Edits to a nanobody directed at a bacterial ribosomal subunit interface protein

The target is a bacterial ribosomal subunit interface protein, or possibly one domain of it. The site spans the face of several strands, the adjoining loops and one side of a helix. The binder is a 124-residue nanobody (VHH). All structures and effects on binding are computed rather than measured, and each outcome reflects how a model judges the predicted interface.

Target sequence: MIIQVNTDSSIENDDSLTAHVESVVEKALGRFSEKITRVEVHLHDENAHKPGDHDKRCVLEVRLAGLQPQAVTEHADTAHKSIAGACDKMKSLLDSLLGRLNKH

Starting binder sequence: EVQLVESGGGVVQPGRSLRLSCAASGFSLRDYYMHWVRQAPGKGLEWIGNIGPLGNTYYNPSLKSLVTISRDDSTNTLYLQMNSLRAEDTAIYYCARSFVQIGLEVDEGFMDYWGKGTLVTVSS

Residues are numbered sequentially along each chain, not by an antibody scheme. In CDR1 of the starting binder, R30 and D31 form salt bridges with target E46 and R57, respectively, and Y33 hydrogen-bonds to the backbone of target A71. In CDR2, P53 and L54 cover the strand surface around target V59. In CDR3, Q101 lies along target Q68 and Q70, while V100, D107 and F110 meet the target helix bearing L93, L97 and R100.

Round 1. Under G109D, predicted binding to the target is essentially unaffected. Binder G109, in CDR3, has no steady target contact, and the aspartate only grazes target R100. The opposite charges could attract, but no salt bridge appears. The starting design is retained.

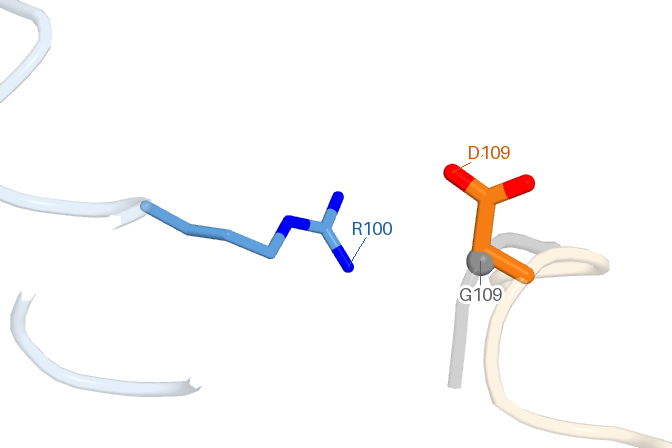
G109D is shown with target R100, with the old side chain in gray, the new one in orange and the target in blue. Here and below, any dashes link polar atoms that lie close in one sampled model; the text goes by what most predictions agree on, which may be fewer bonds.

Round 2. The model estimates that R30L and G103D together diminish binding. Leucine at binder position 30 keeps the backbone hydrogen bond to target R57 but gives up the packing against it and the salt bridge to target E46. Binder D31 also loses its backbone hydrogen bond to target T73. In CDR3, position 103 brushes target Q68 before and after. The CDR1 losses are the likelier cause, although neither edit is tested alone. Both are dropped.

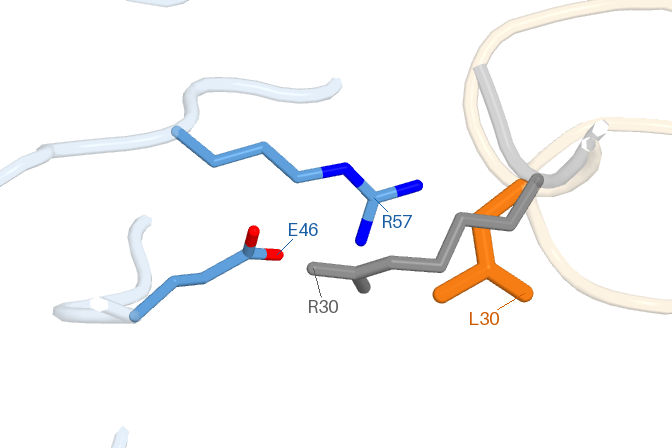
R30L is shown with target E46 and R57.

Round 3. Carrying P53H, the binder is predicted to interact with the target more strongly than the best design so far. The CDR2 proline rests on target V59 and A71 and makes a backbone hydrogen bond to target R57. Histidine keeps that bond, lies against target A71 and V72, and adds hydrogen bonds to T73 and the A71 backbone. Its ring can donate and accept hydrogen bonds, which plausibly suits these exposed polar groups. Elsewhere, binder D31 loses its backbone bond to target T73, and binder Y33 its packing against target A71. P53H is carried forward.

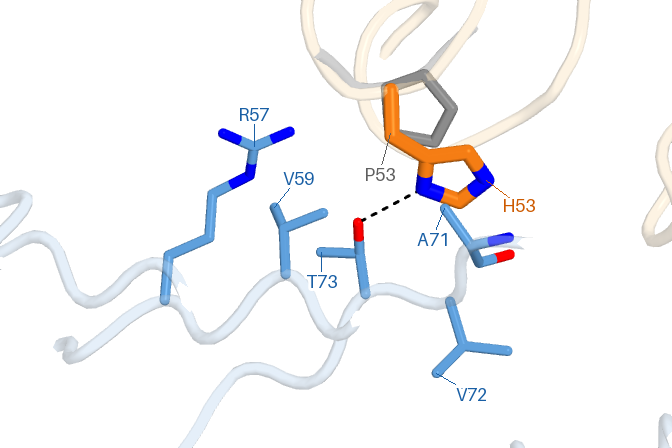
P53H is shown with target R57, V59, A71, V72 and T73.

Round 4. Per the model, D31L with I102H probably impairs recognition of the target severely. Binder D31 forms a salt bridge with target R57, sits against T73 and hydrogen-bonds to H75, whereas binder I102, in CDR3, has no steady partner. The edited binder cannot be placed reliably, so its contacts are unknown. Leucine can supply neither polar interaction of the aspartate, which suggests a cause, but I102H may contribute. Neither edit is kept.

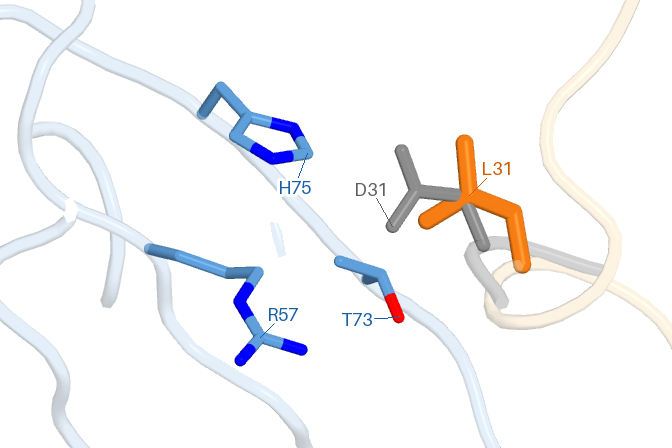
D31L is shown with target R57, T73 and H75.

Round 5. Under F110G, computed binding is about the same. The binder's CDR3 phenylalanine lies against target L97 and R100, and glycine leaves no steady contact there. This packing on the helix therefore seems to add little. The edit is not adopted.

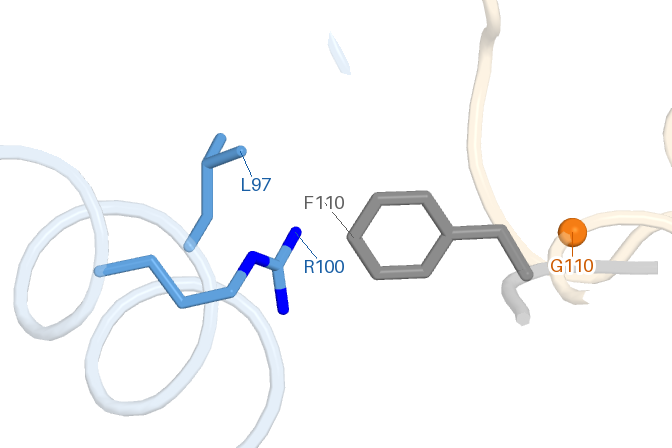
F110G is shown with target L97 and R100.

Round 6. The model estimates that H53L greatly diminishes binding. Leucine fits against target V59, A71, V72 and T73, and binder Y33 regains its packing against A71. However, the hydrogen bonds from binder position 53 to target R57, A71 and T73 all disappear. Nonpolar contact apparently cannot replace them, and even the original proline made the backbone bond to R57. H53 stays.

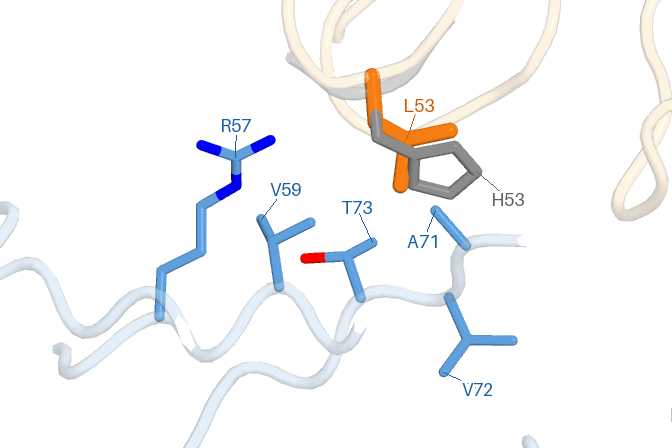
H53L is shown with target R57, V59, A71, V72 and T73.

Round 7. Carrying L54I, the binder forms a modelled interaction that is weaker than that of the best design so far. Either side chain at this CDR2 position sits against target H42 and V59, and with isoleucine, binder Y33 gains packing against target A71. The contacts do not explain the loss, though branching closer to the backbone may fit this surface less well. L54 is retained.

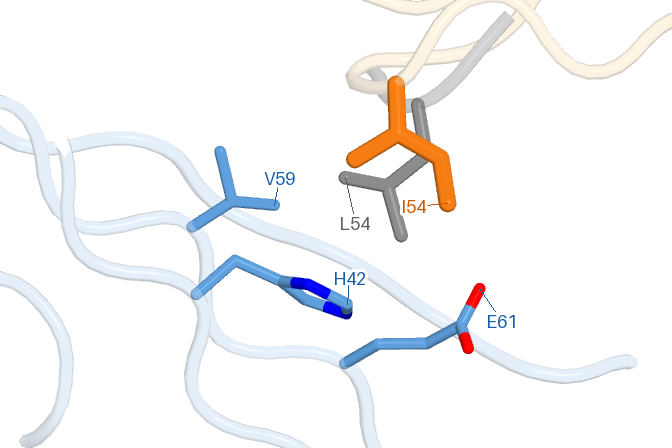
L54I is shown with target H42, V59 and E61.

Round 8. Per the model, F110M probably leaves recognition of the target intact. Although long and hydrophobic, methionine does not take over the phenylalanine's contacts with target L97 and R100, and it finds no other steady partner. As with glycine, those contacts appear dispensable. The binder keeps F110.

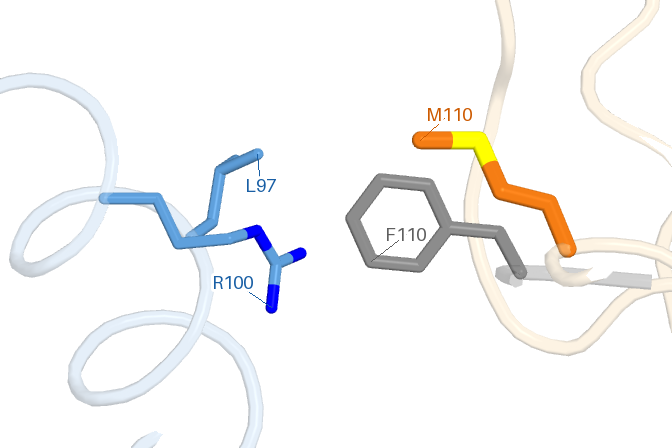
F110M is shown with target L97 and R100.

Round 9. Under V100S, binding is expected to remain much as it is. Binder V100, in CDR3, rests on target L93, while the smaller, polar serine only skims L93 and Q70. This hydrophobic contact with the helix also seems to bear little weight. The best design so far is unchanged.

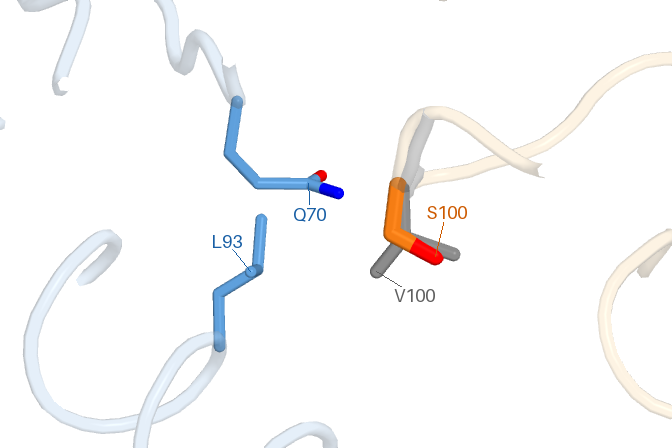
V100S is shown with target Q70 and L93.

Round 10. The model estimates that V100G with Q101F does not appreciably change binding. Glycine reduces the packing against target L93 to light contact with L93 and Q70. Phenylalanine, like the glutamine it replaces, lies on target Q68 and bonds to Q70 through its backbone. Binder Y33 gains a hydrogen bond to the backbone of target P69, and binder F110 reaches target L93, perhaps compensating for the missing valine. Neither edit is adopted.

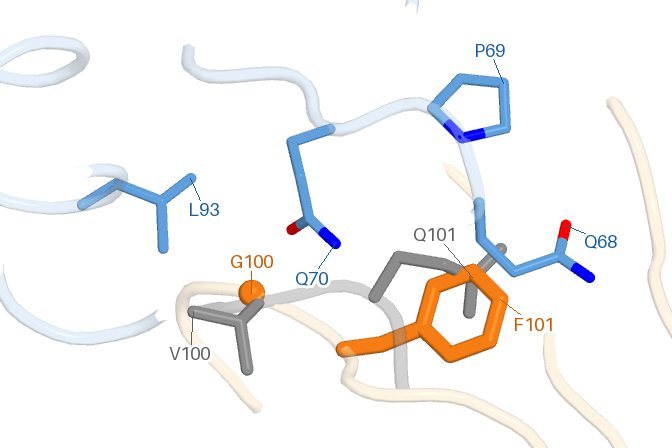
V100G and Q101F are shown with target Q68, P69, Q70 and L93.

Round 11. Carrying I102L, the binder roughly matches the best design so far in predicted binding. Neither residue makes steady contact with the target from this CDR3 position, consistent with a neutral exchange of similar side chains. I102 stays.

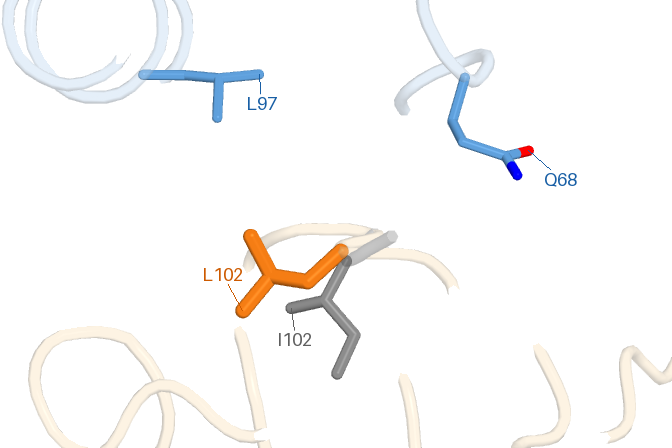
I102L is shown with target Q68 and L97.

Round 12. Per the model, V100G with Q101V probably preserves recognition of the target. Glycine again makes only glancing contact with target Q70 and L93, and binder F110 again settles against L93. Valine at binder position 101 maintains the packing against target Q68 and the backbone bond to Q70, so these contacts do not require glutamine. The pair is not carried forward.

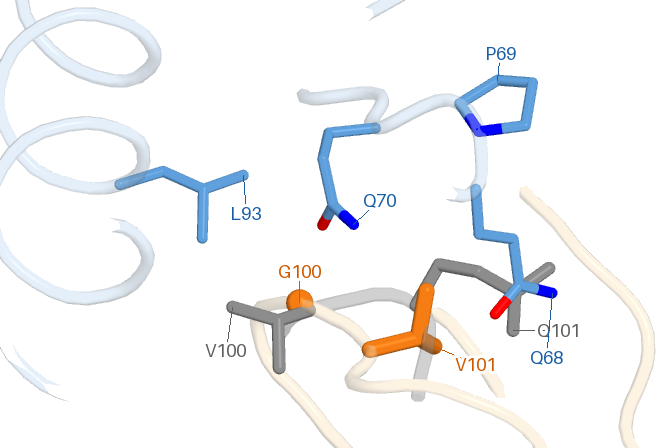
V100G and Q101V are shown with target Q68, P69, Q70 and L93.

Round 13. Under F99L, predicted binding to the target is better. In the best design so far, this CDR3 phenylalanine contacts target V72 on a strand and L93 on the helix. Leucine only brushes target A71 and L93, so added contact does not explain the gain. One possibility is that the smaller side chain lets neighboring binder residues seat more comfortably. F99L is carried forward with P53H.

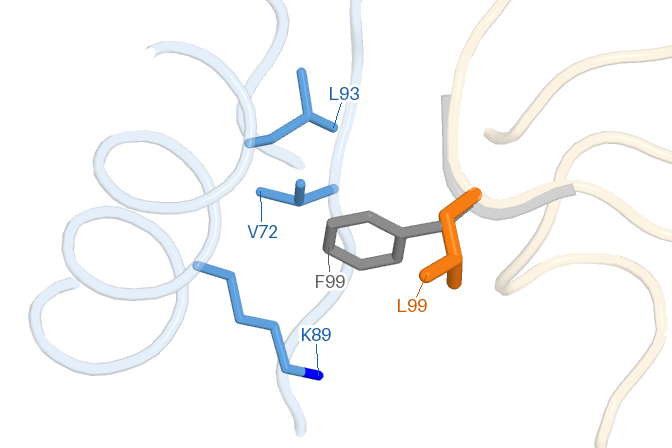
F99L is shown with target V72, K89 and L93.

Round 14. The model estimates that Q101L sharply diminishes binding. Leucine retains both the packing against target Q68 and the backbone bond to Q70, leaving the drop unexplained. Loss of polarity is not a sufficient account, because phenylalanine and valine are tolerated here in rounds 10 and 12. Those binders carry G100 and F99, so the effect may depend on the surrounding loop. The edit is dropped.

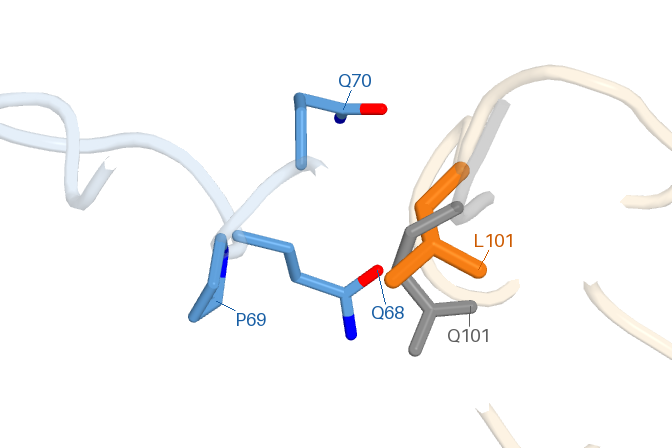
Q101L is shown with target Q68, P69 and Q70.

Round 15. Carrying N56D and Q101N, the binder forms a computed interaction that is stronger than that of the best design so far. In CDR2, N56 lightly touches target E61, and aspartate puts a like charge near it, which is ordinarily unfavorable. At binder position 101, the shorter asparagine keeps the backbone bond to target Q70 and trades packing against Q68 for a hydrogen bond to the P69 backbone. That bond is the more plausible source of the gain, but the edits are not separated. Both are carried forward.

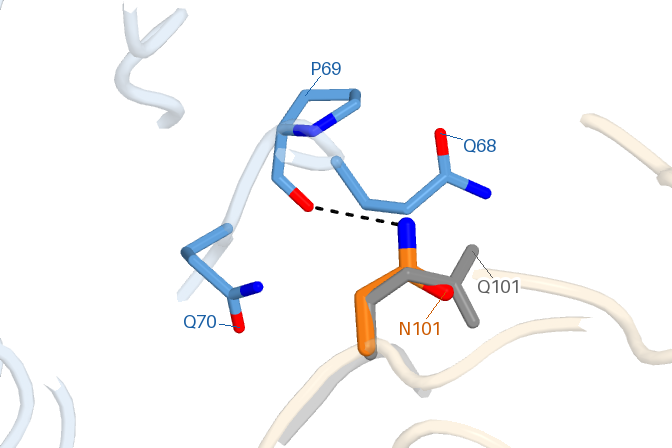
Q101N is shown with target Q68, P69 and Q70.

Round 16. Per the model, N101W probably impairs recognition of the target. Tryptophan spreads over target Q68 and P69 and preserves the backbone bond to Q70, but the hydrogen bond to the P69 backbone is lost. Broader packing on this loop seems a poor substitute for a well-placed amide. The binder keeps N101.

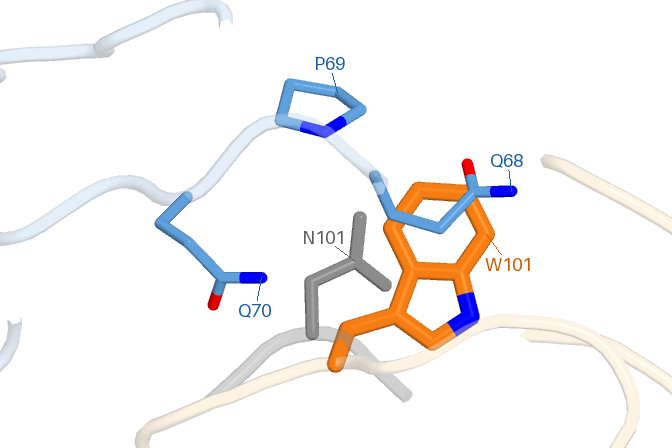
N101W is shown with target Q68, P69 and Q70.

Round 17. Under G109S, modelled binding is about the same. Binder G109 now grazes target R100, and serine does likewise without adding a hydrogen bond. As with aspartate, a side chain at this peripheral position appears to offer little. The edit is not adopted.

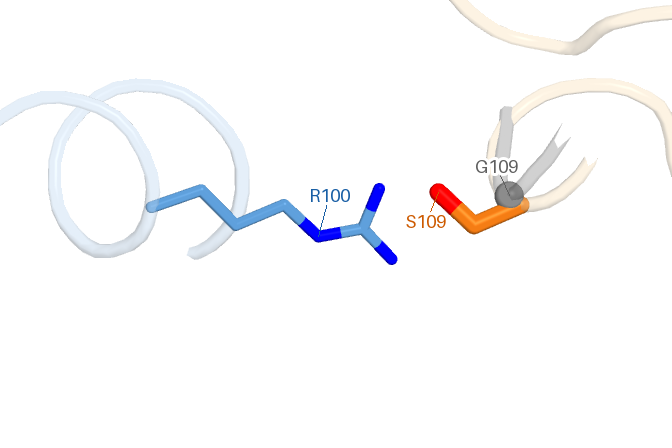
G109S is shown with target R100.

The best design overall is that of round 15, which carries P53H, N56D, F99L and Q101N. It is predicted to bind far better than the starting design, and its interface is modelled with confidence.

Final binder sequence: EVQLVESGGGVVQPGRSLRLSCAASGFSLRDYYMHWVRQAPGKGLEWIGNIGHLGDTYYNPSLKSLVTISRDDSTNTLYLQMNSLRAEDTAIYYCARSLVNIGLEVDEGFMDYWGKGTLVTVSS

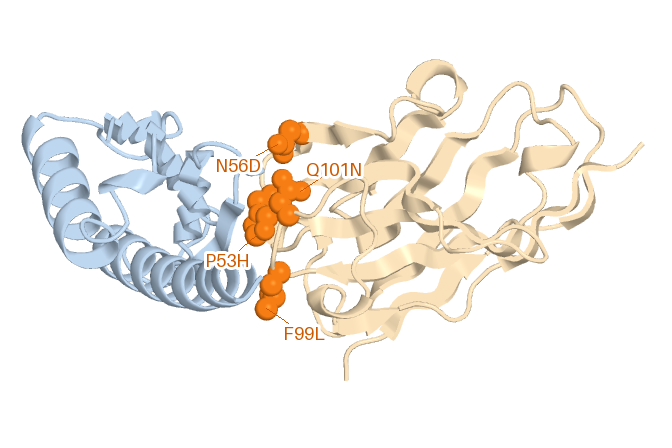
The whole final complex is shown with the target in pale blue, the binder in pale orange and the side chains that differ from the start as orange spheres.

Against this target, the predictions favor well-placed polar contacts with the strands and adjoining loops. The clearest preference is histidine at binder position 53, where it combines packing with hydrogen bonds to target R57, A71 and T73. Beside it, leucine is preferred to isoleucine at position 54, over target H42 and V59. The charged binder residues R30 and D31, paired with target E46 and R57, appear worth keeping, although each is replaced only alongside another edit. In CDR3, the predictions favor leucine over phenylalanine at position 99 and a short amide at position 101 that reaches the target P69 backbone. The latter gain comes together with binder D56, whose own value is unknown.

Binder positions 100, 109 and 110, which face the helix, tolerate the substitutions tried without predicted benefit. The predictions disfavor removing the CDR1 salt bridges, placing leucine at position 53 or 101, and exchanging the N101 hydrogen bond for aromatic bulk.